# Fitting a helical minibinder to a transglutaminase-like protein

An arginine, long and positively charged, stands on a helix of the target, a transglutaminase-like superfamily protein from Rhodobacterales. The binder is an 84-residue minibinder with three helices.

Target sequence: MADACLSAQVERIARAVRAFLEPRWVEWHQREGDPAPRTISQGTCGRSSLFLRDVLRAEGLMAEFVAGTPGQPGAADQGFRCGGEWCGHAWVECGDWIVDVTADQFGDDPVIVTFIGDRRYRPGVDGSEPQYLERRARVARDLMANGRPK

Starting design: MTEEEEEEYERKHPSPAWRAFLKARRELKNKIHALKMAFRKEILELAKKEGGIDAEKEIQEFDDKLDAIKNPILKELIKARDAA

Here is the predicted structure of the unmutated complex.
């Protein structure tokens, strides 16, 4: 019961966040020299997931940014599993739920809300690590305050 | 969500070694969060009683200290997961 209520709330927020982000993704791609990516979410998972985390936190939920980067020694199996391989990816954990608004870049659903043990996801670091400071967090804060991803 | 969809999600649980990693990581994050919230409560109460306290600054400084403790522990959990 409590888990089902949280899952439904998280999914509603995630769908609203994705709808908000889609025109920003179009703007980002045009400025970055890729105006027709295979999916509109292509290459946006870090910035998008930091923003999603901040929206969920603003709603009073316990949300954390999580990422996985394959190819480190001893860490080849991290990130999102697509097509039999591990791809670098970032997403959000909220309670016992994984929340992801950019997996369609890998051919999966545009919004995923799934249990934290879902084998498509193998986490590495979280958003308090120094490598996620500043640039990506600034984009997320700017989107929260102004709706301007620049 | 249907009962079949819930069963599918449960079948997506990782191996025993990865479940142990996720459990340890969840416990770490929960303990850190509880400490952050306890301190937040105390500082907000103190700021109501006394002037001259910048509660937001005190809370941020404490959160940063707890994250500095959490992050090396999380990296050790990741190393243990990847060594298995």
């Amino acid at each position: 019961m409590a888990d089902a209520c949280l899952s439904a709330q998280v999914e509603r927020i995630a769908r609203a966040v994705r709808a908000f982000l889609e025109p920003r993704w179009v703007e980002w791609h045009q400025r970055e020299g890729d105006p027709a990516p295979r999916t509109i979410s292509q290459g946006t998972c870090g910035r998008s997931s930091l923003f999603l985390r901040d929206v969920l936190r603003a709603e009073g939920l316990m949300a954390e940014f999580v990422a996985g980067t394959p190819g480190q020694p001893g860490a080849a199996d991290q990130g999102f599993r697509c097509g039999g391989e591990w791809c670098g990816h970032a997403w959000v954990e909220c309670g016992d739920w994984i929340v992801d608004v950019t997996a369609d870049q890998f051919g999966d659903d545009p919004v995923i809300v799934t249990f934290i043990g879902d084998r498509r996801y193998r986490p590495g670091v979280d958003g308090s690590e120094p490598q996620y400071l500043e640039r990506r967090a600034r984009v997320a804060r700017d989107l929260m305050a102004n709706g301007r991803p620049k | 969500m249907t009962e079949e969809e819930e069963e599918e999600y449960e079948r997506k649980h990782p191996s025993p070694a990865w479940r142990a990693f996720l459990k340890a990581r969840r416990e770490l994050k929960n303990k850190i969060h509880a400490l952050k919230m306890a301190f937040r409560k105390e500082i907000l109460e103190l700021a109501k009683k006394e002037g001259g306290i910048d509660a937001e600054k005190e809370i941020q400084e404490f959160d940063d200290k707890l994250d500095a403790i959490k992050n090396p522990i999380l990296k050790e959990l990741i190393k243990a997961r990847d060594a298995a």

Every structure and outcome here comes from a prediction of the interface, and none has been checked by experiment. Each variant is made from, and compared with, the best design so far, called the current lead.

## The binder's helices and first loop

What happens with W18Q in helix 2 and D82L in helix 3?

The pair is predicted to be damaging. It trades an aromatic ring for an amide and an acid for a hydrophobic group. Neither the start nor this variant can be placed reliably on the target, so contacts offer no explanation.

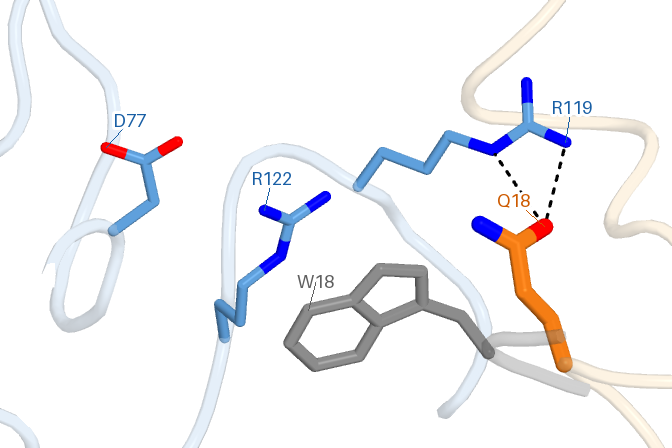
Binder replacement W18Q, with the old side chain in gray, the new one in orange, and target D77, R119 and R122 in blue. Each close-up shows one of several predicted models, with close polar atoms joined by dashes; the discussion ignores those that don't recur across predictions.

How do Y9L and H13S in helix 1 fare alongside F21A in helix 2?

Together they are predicted to be damaging. Three rings disappear at once, possibly costing packing surface, but the binder's placement remains uncertain.

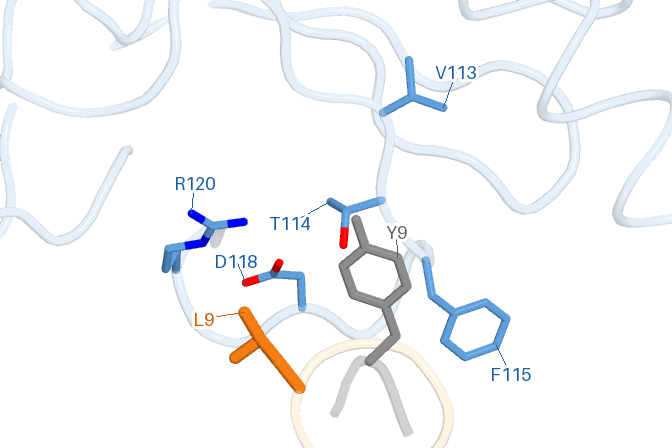
Binder replacement Y9L with target V113, T114, F115, D118 and R120.

What does K75Y do in helix 3?

Exchanging this flexible cation for an aromatic ring is predicted to be damaging. No dependable model of the complex shows why, and the start remains the current lead.

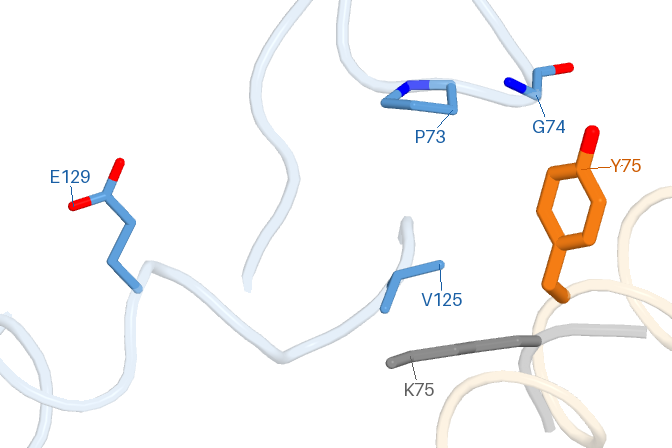
Binder replacement K75Y with target P73, G74, V125 and E129.

What follows from K12R in helix 1, P14Y in the adjoining loop and K36R in helix 2?

This combination is predicted to be advantageous and becomes the current lead. The binder now takes a definite position on the target. Its R12 has no consistent partner, its Y14 only grazes target G117, and its R36 lies against target R57 despite their shared positive charge. These contacts hardly explain the gain, and no single replacement can claim it.

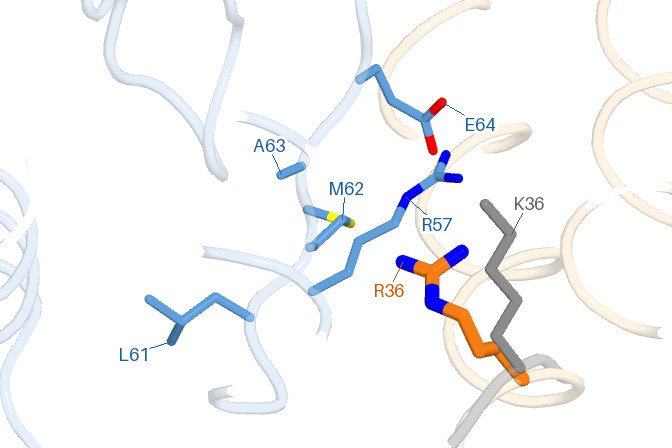
Binder replacement K36R in overlay, with target R57, L61, M62 and E64.

## The target's helices and neighboring loops

How does the interface respond to R40Y in helix 2 and I78T in helix 3?

The pair is predicted to be severely damaging. In the current lead, binder R40 hydrogen-bonds to the backbone of target A58, and binder I78 rests on target loop residues G124 and V125. The variant has no reliable placement. Tyrosine may be unable to reproduce the hydrogen bond, while the smaller, polar threonine may cover the loop poorly.

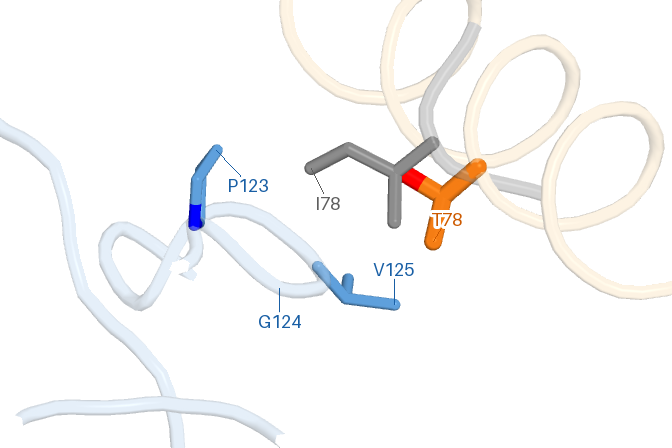
Binder replacement I78T with target P123, G124 and V125.

What about Q60F, D67A and N71L, all along helix 3?

These are predicted to be highly damaging, and the binder's position becomes uncertain. Beforehand, binder Q60 lies against target R141 and binder N71 against target S128. Binder D67 forms salt bridges with target R53 and R57, although it also sits near the target's acidic E64. Alanine cannot keep those bridges, a plausible cause that is not separable from the other two replacements.

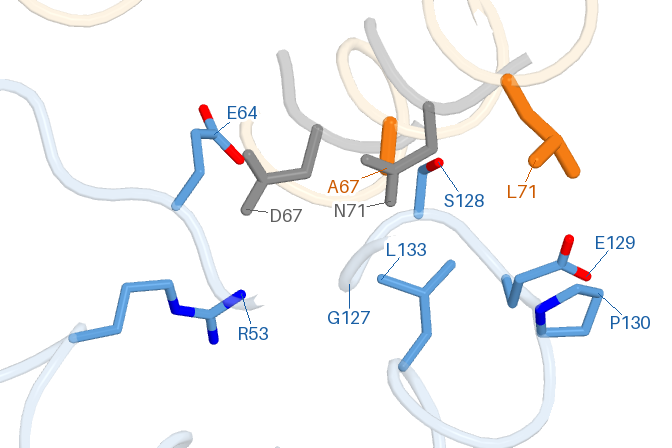
Binder replacements D67A and N71L with target R53, E64, S128 and E129.

Where do Y9R in helix 1 and F21E and H33N in helix 2 leave the design?

The set is predicted to be damaging. In the current lead, binder Y9 brushes target R119, binder F21 meets target P123, and binder H33 rests on target L61 and M62. The variant cannot be docked with confidence. Proline, leucine and methionine offer nonpolar surfaces, which probably suit rings better than an acid or a small amide.

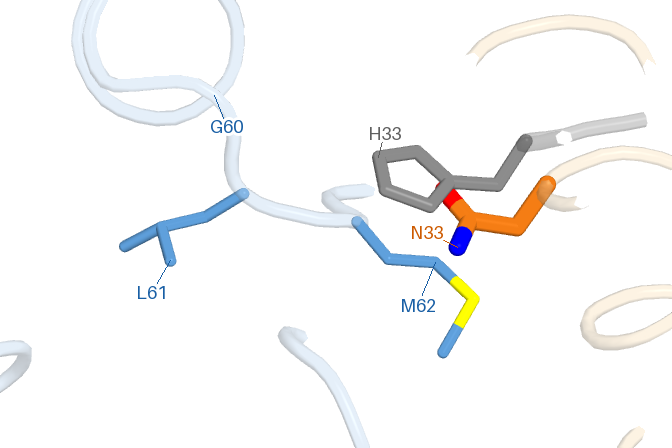
Binder replacement H33N with target G60, L61 and M62.

What comes of making helix 3 more hydrophobic with D63L and D67I?

The prediction is strongly damaging, with no settled arrangement of the complex. Binder D63 has only a glancing contact with target R57, but replacing binder D67 again removes the bridges to target R53 and R57. This arginine-rich helix appears to favor acidic partners.

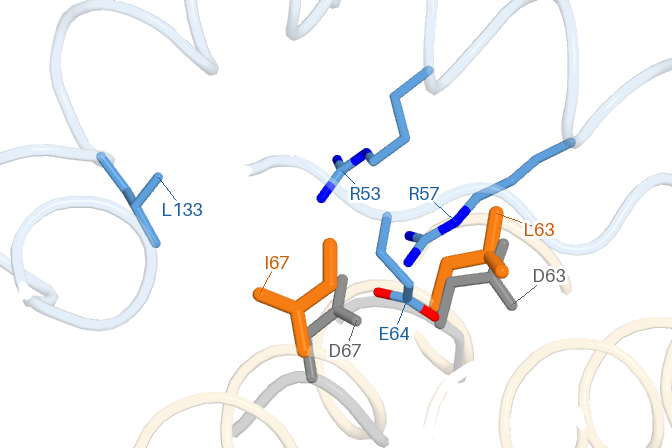
Binder replacements D63L and D67I in overlay, with target R53, R57, E64 and L133.

And what does D63R do alone?

It is predicted to be severely damaging, leaving the binder without a trustworthy placement. Although the aspartate makes little contact with target R57, reversing its charge probably brings repulsion from that arginine. Charges act at a distance, so a light contact can belong to an important residue.

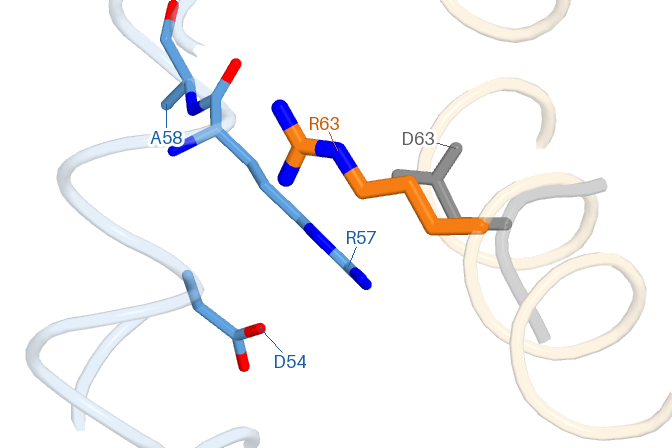
Binder replacement D63R in overlay, with target D54, R57 and A58.

How does a different ring, H33Y, fare in helix 2?

This single replacement is predicted to be very damaging. Histidine fits against target L61 and M62, whereas the tyrosine variant has no dependable fit. The longer side chain may crowd that loop. The smaller asparagine also appears in a losing variant, so histidine's particular shape may matter.

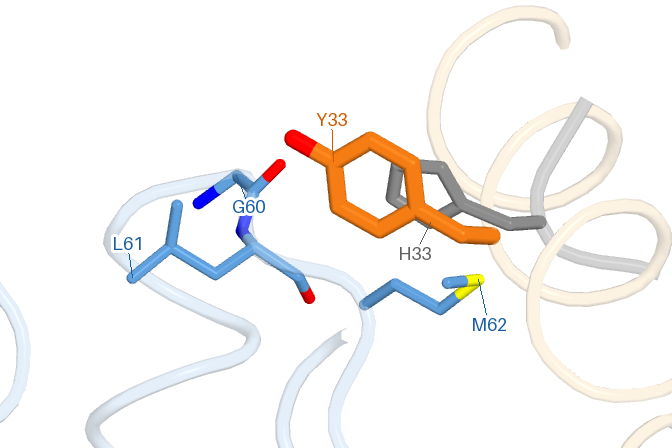
Binder replacement H33Y in overlay, with target G60, L61 and M62.

## The target's strands and their surroundings

What is the effect of K29G in helix 2 with E56D in helix 3?

The pair is predicted to be damaging. Binder K29 lies along target E64 and forms a salt bridge with target E93, while glycine merely grazes target M62. Binder E56 pairs with target R148, but the shorter aspartate finds no steady partner.

Elsewhere, binder H13 gains contact with target R119 and binder R26 a bridge to target D96, while binder N71 and K75 lose their packing against target S128, V125 and E129. The losses apparently outweigh the gains, and glycine may also loosen the helix.

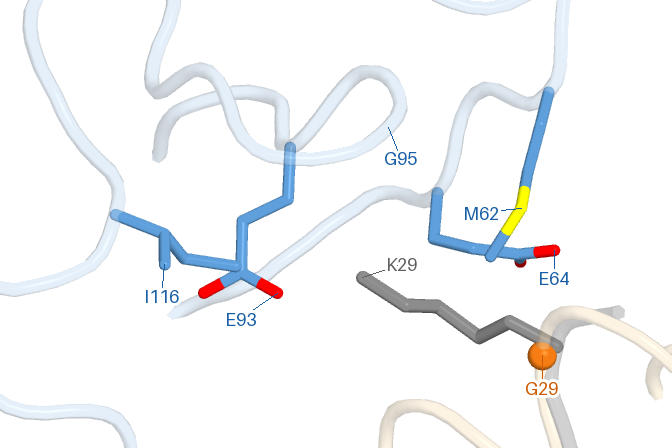
Binder replacement K29G with target M62, E64 and E93.

What happens when R25H in helix 2 joins N71R and I78E in helix 3?

The trio is predicted to be highly damaging, and no reliable complex emerges. Binder R25 bridges to target E93, a role that the shorter, mostly neutral histidine is unlikely to fill. Binder N71 on target S128 and binder I78 on target G124 and V125 both give way to charged residues. Any of these changes could contribute.

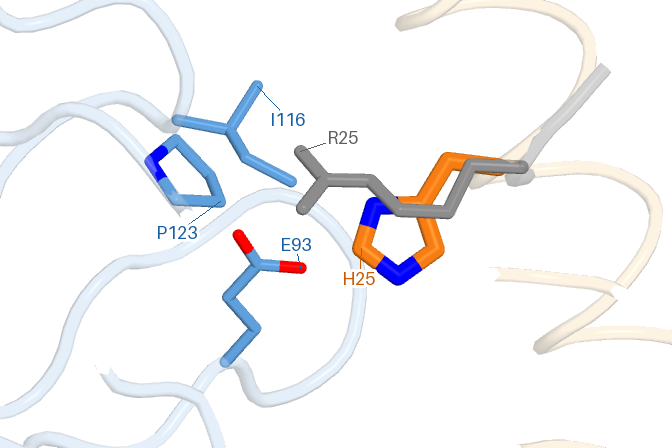
Binder replacement R25H in overlay, with target E93, I116 and P123.

How do E6R in helix 1 and R36V in helix 2 compare with the current lead?

They are predicted to be strongly advantageous, and both are carried forward. Binder E6 has no steady contact, whereas R6 forms a salt bridge with target D96. Binder V36 keeps the packing against target R57 without placing a positive charge beside it. Added attraction and relieved repulsion may both help, though neither is tested alone.

The surroundings also shift. Binder M1 gains a backbone hydrogen bond to target D96, and binder R25 adds packing against target P123. Binder R40 exchanges its hydrogen bond to target A58 for packing, binder H33 loses target L61, and binder D67 loses its bridge to target R57.

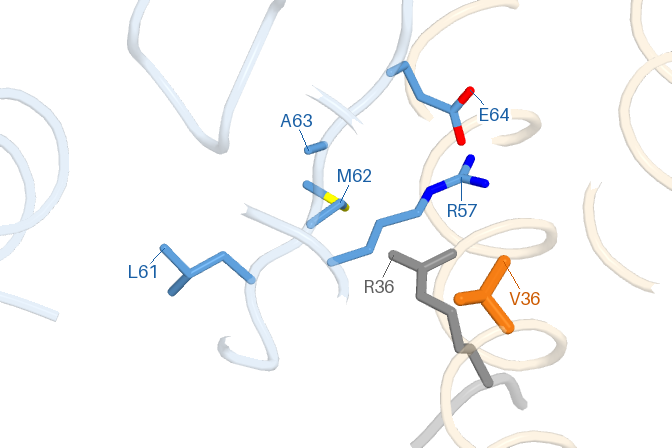
Binder replacement R36V with target R57, L61, M62 and E64.

What does the charge-preserving R25K do in helix 2?

Lysine is predicted to be advantageous, and this variant becomes the current lead. It keeps the salt bridge to target E93 but gives up arginine's contact with target P123. The contacts alone do not explain the improvement.

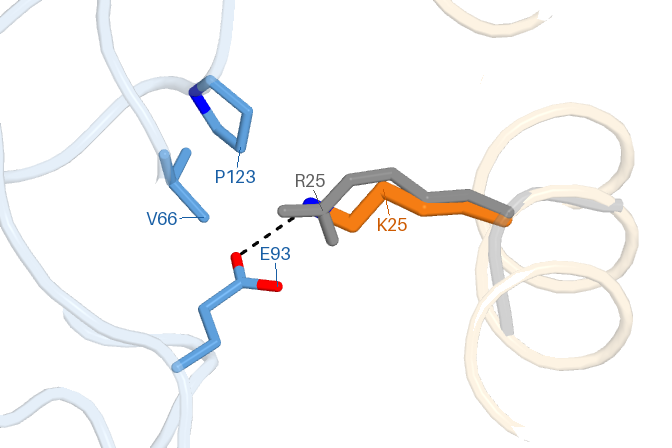
Binder replacement R25K with target V66, E93 and P123.

## The edges of the interface

What results from Y9L in helix 1 and E56N in helix 3?

The combination is predicted to be severely damaging. Binder Y9 now rests against target F115, and binder E56 lightly touches target M144 and R148. Neither new residue holds a steady contact. Losing the aromatic pairing is a plausible cause, though removing an acid near target R148 may also count.

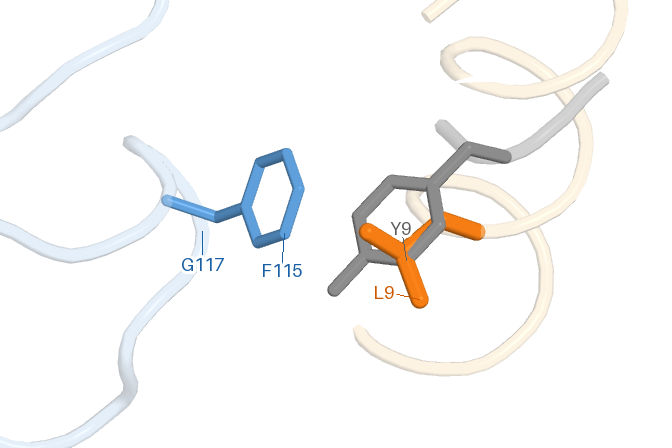
Binder replacement Y9L with target F115 and G117.

How do W18Y and K25R fare together in helix 2?

They are predicted to be tolerated, with essentially no change, so the current lead stays. Binder W18 lies against target R122 and P123, which the smaller tyrosine only skims. Binder R25 keeps the bridge to target E93 and regains target P123. Binder K75 also picks up contact with target V125, and binder R81 a hydrogen bond to target Q78. Gains and losses may cancel.

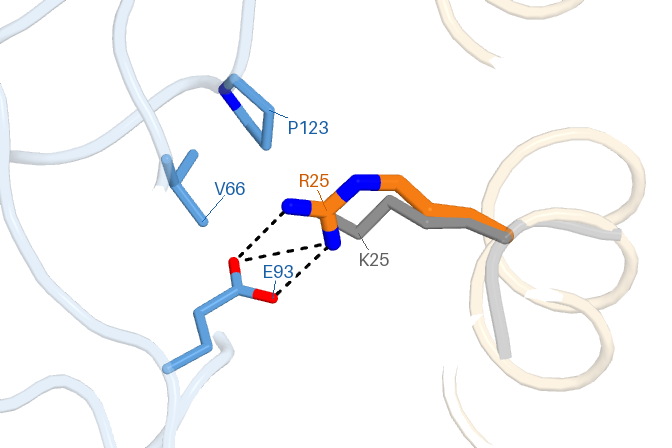
Binder replacement K25R with target V66, E93 and P123.

What does D82G do near the end of helix 3?

It is predicted to be damaging. Aspartate and glycine both just brush target G74 and A75, and binder K75 gains contact with target V125, so the contacts do not account for the decline. Glycine may fray the helix end.

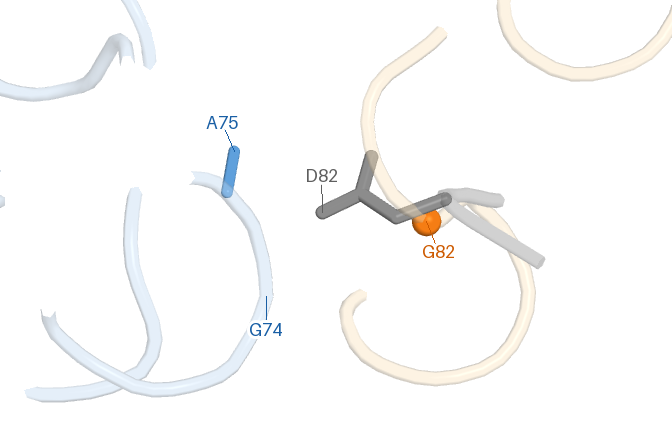
Binder replacement D82G with target G74 and A75.

## The whole interface

The best design overall is the lead established by R25K. It differs from the start by E6R, K12R, P14Y, R25K and K36V, and its predicted interface is far better and confidently placed.

Final design: MTEEEREEYERRHYSPAWRAFLKAKRELKNKIHALVMAFRKEILELAKKEGGIDAEKEIQEFDDKLDAIKNPILKELIKARDAA

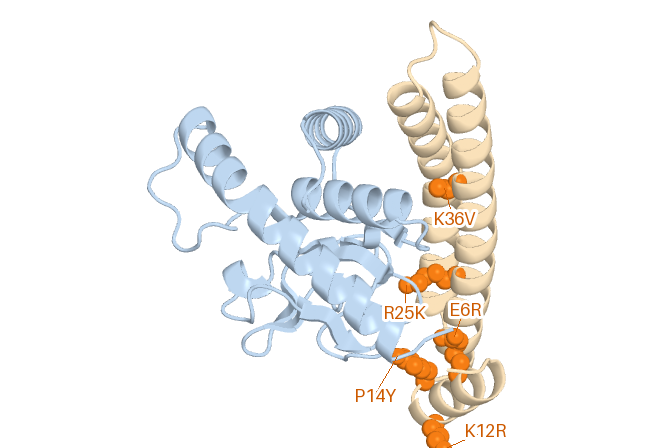
The final complex, with the target in pale blue, the binder in pale orange, and side chains that differ from the start as orange spheres.

The predictions favor a binder that matches the target's charges patch by patch. Acids at binder positions 63 and 67 pair with target R57 and R53, respectively. Basic side chains serve the acidic areas: binder R6 meets target D96, binder K25 and K29 meet target E93, and binder K70 meets target E64. At binder position 25, lysine is preferred to arginine when nothing else changes.

Around these salt bridges, the models favor closely fitted packing. Aromatic binder residues Y9 and W18 cover target F115 and the target's R122 and P123, respectively. Binder H33 fits target L61 and M62, uncharged binder V36 and M37 lie against target R57, and hydrophobic binder I78 covers target G124 and V125. Many of these preferences rest on grouped replacements or on modelled contacts alone.

The clearest things to avoid, on these predictions, are arginine at binder position 63 and tyrosine at 33. The models also disfavor glycine at 82, along with combinations that strip the acid from 67, shorten the charged side chains at 29 and 56, or put polar residues at 78.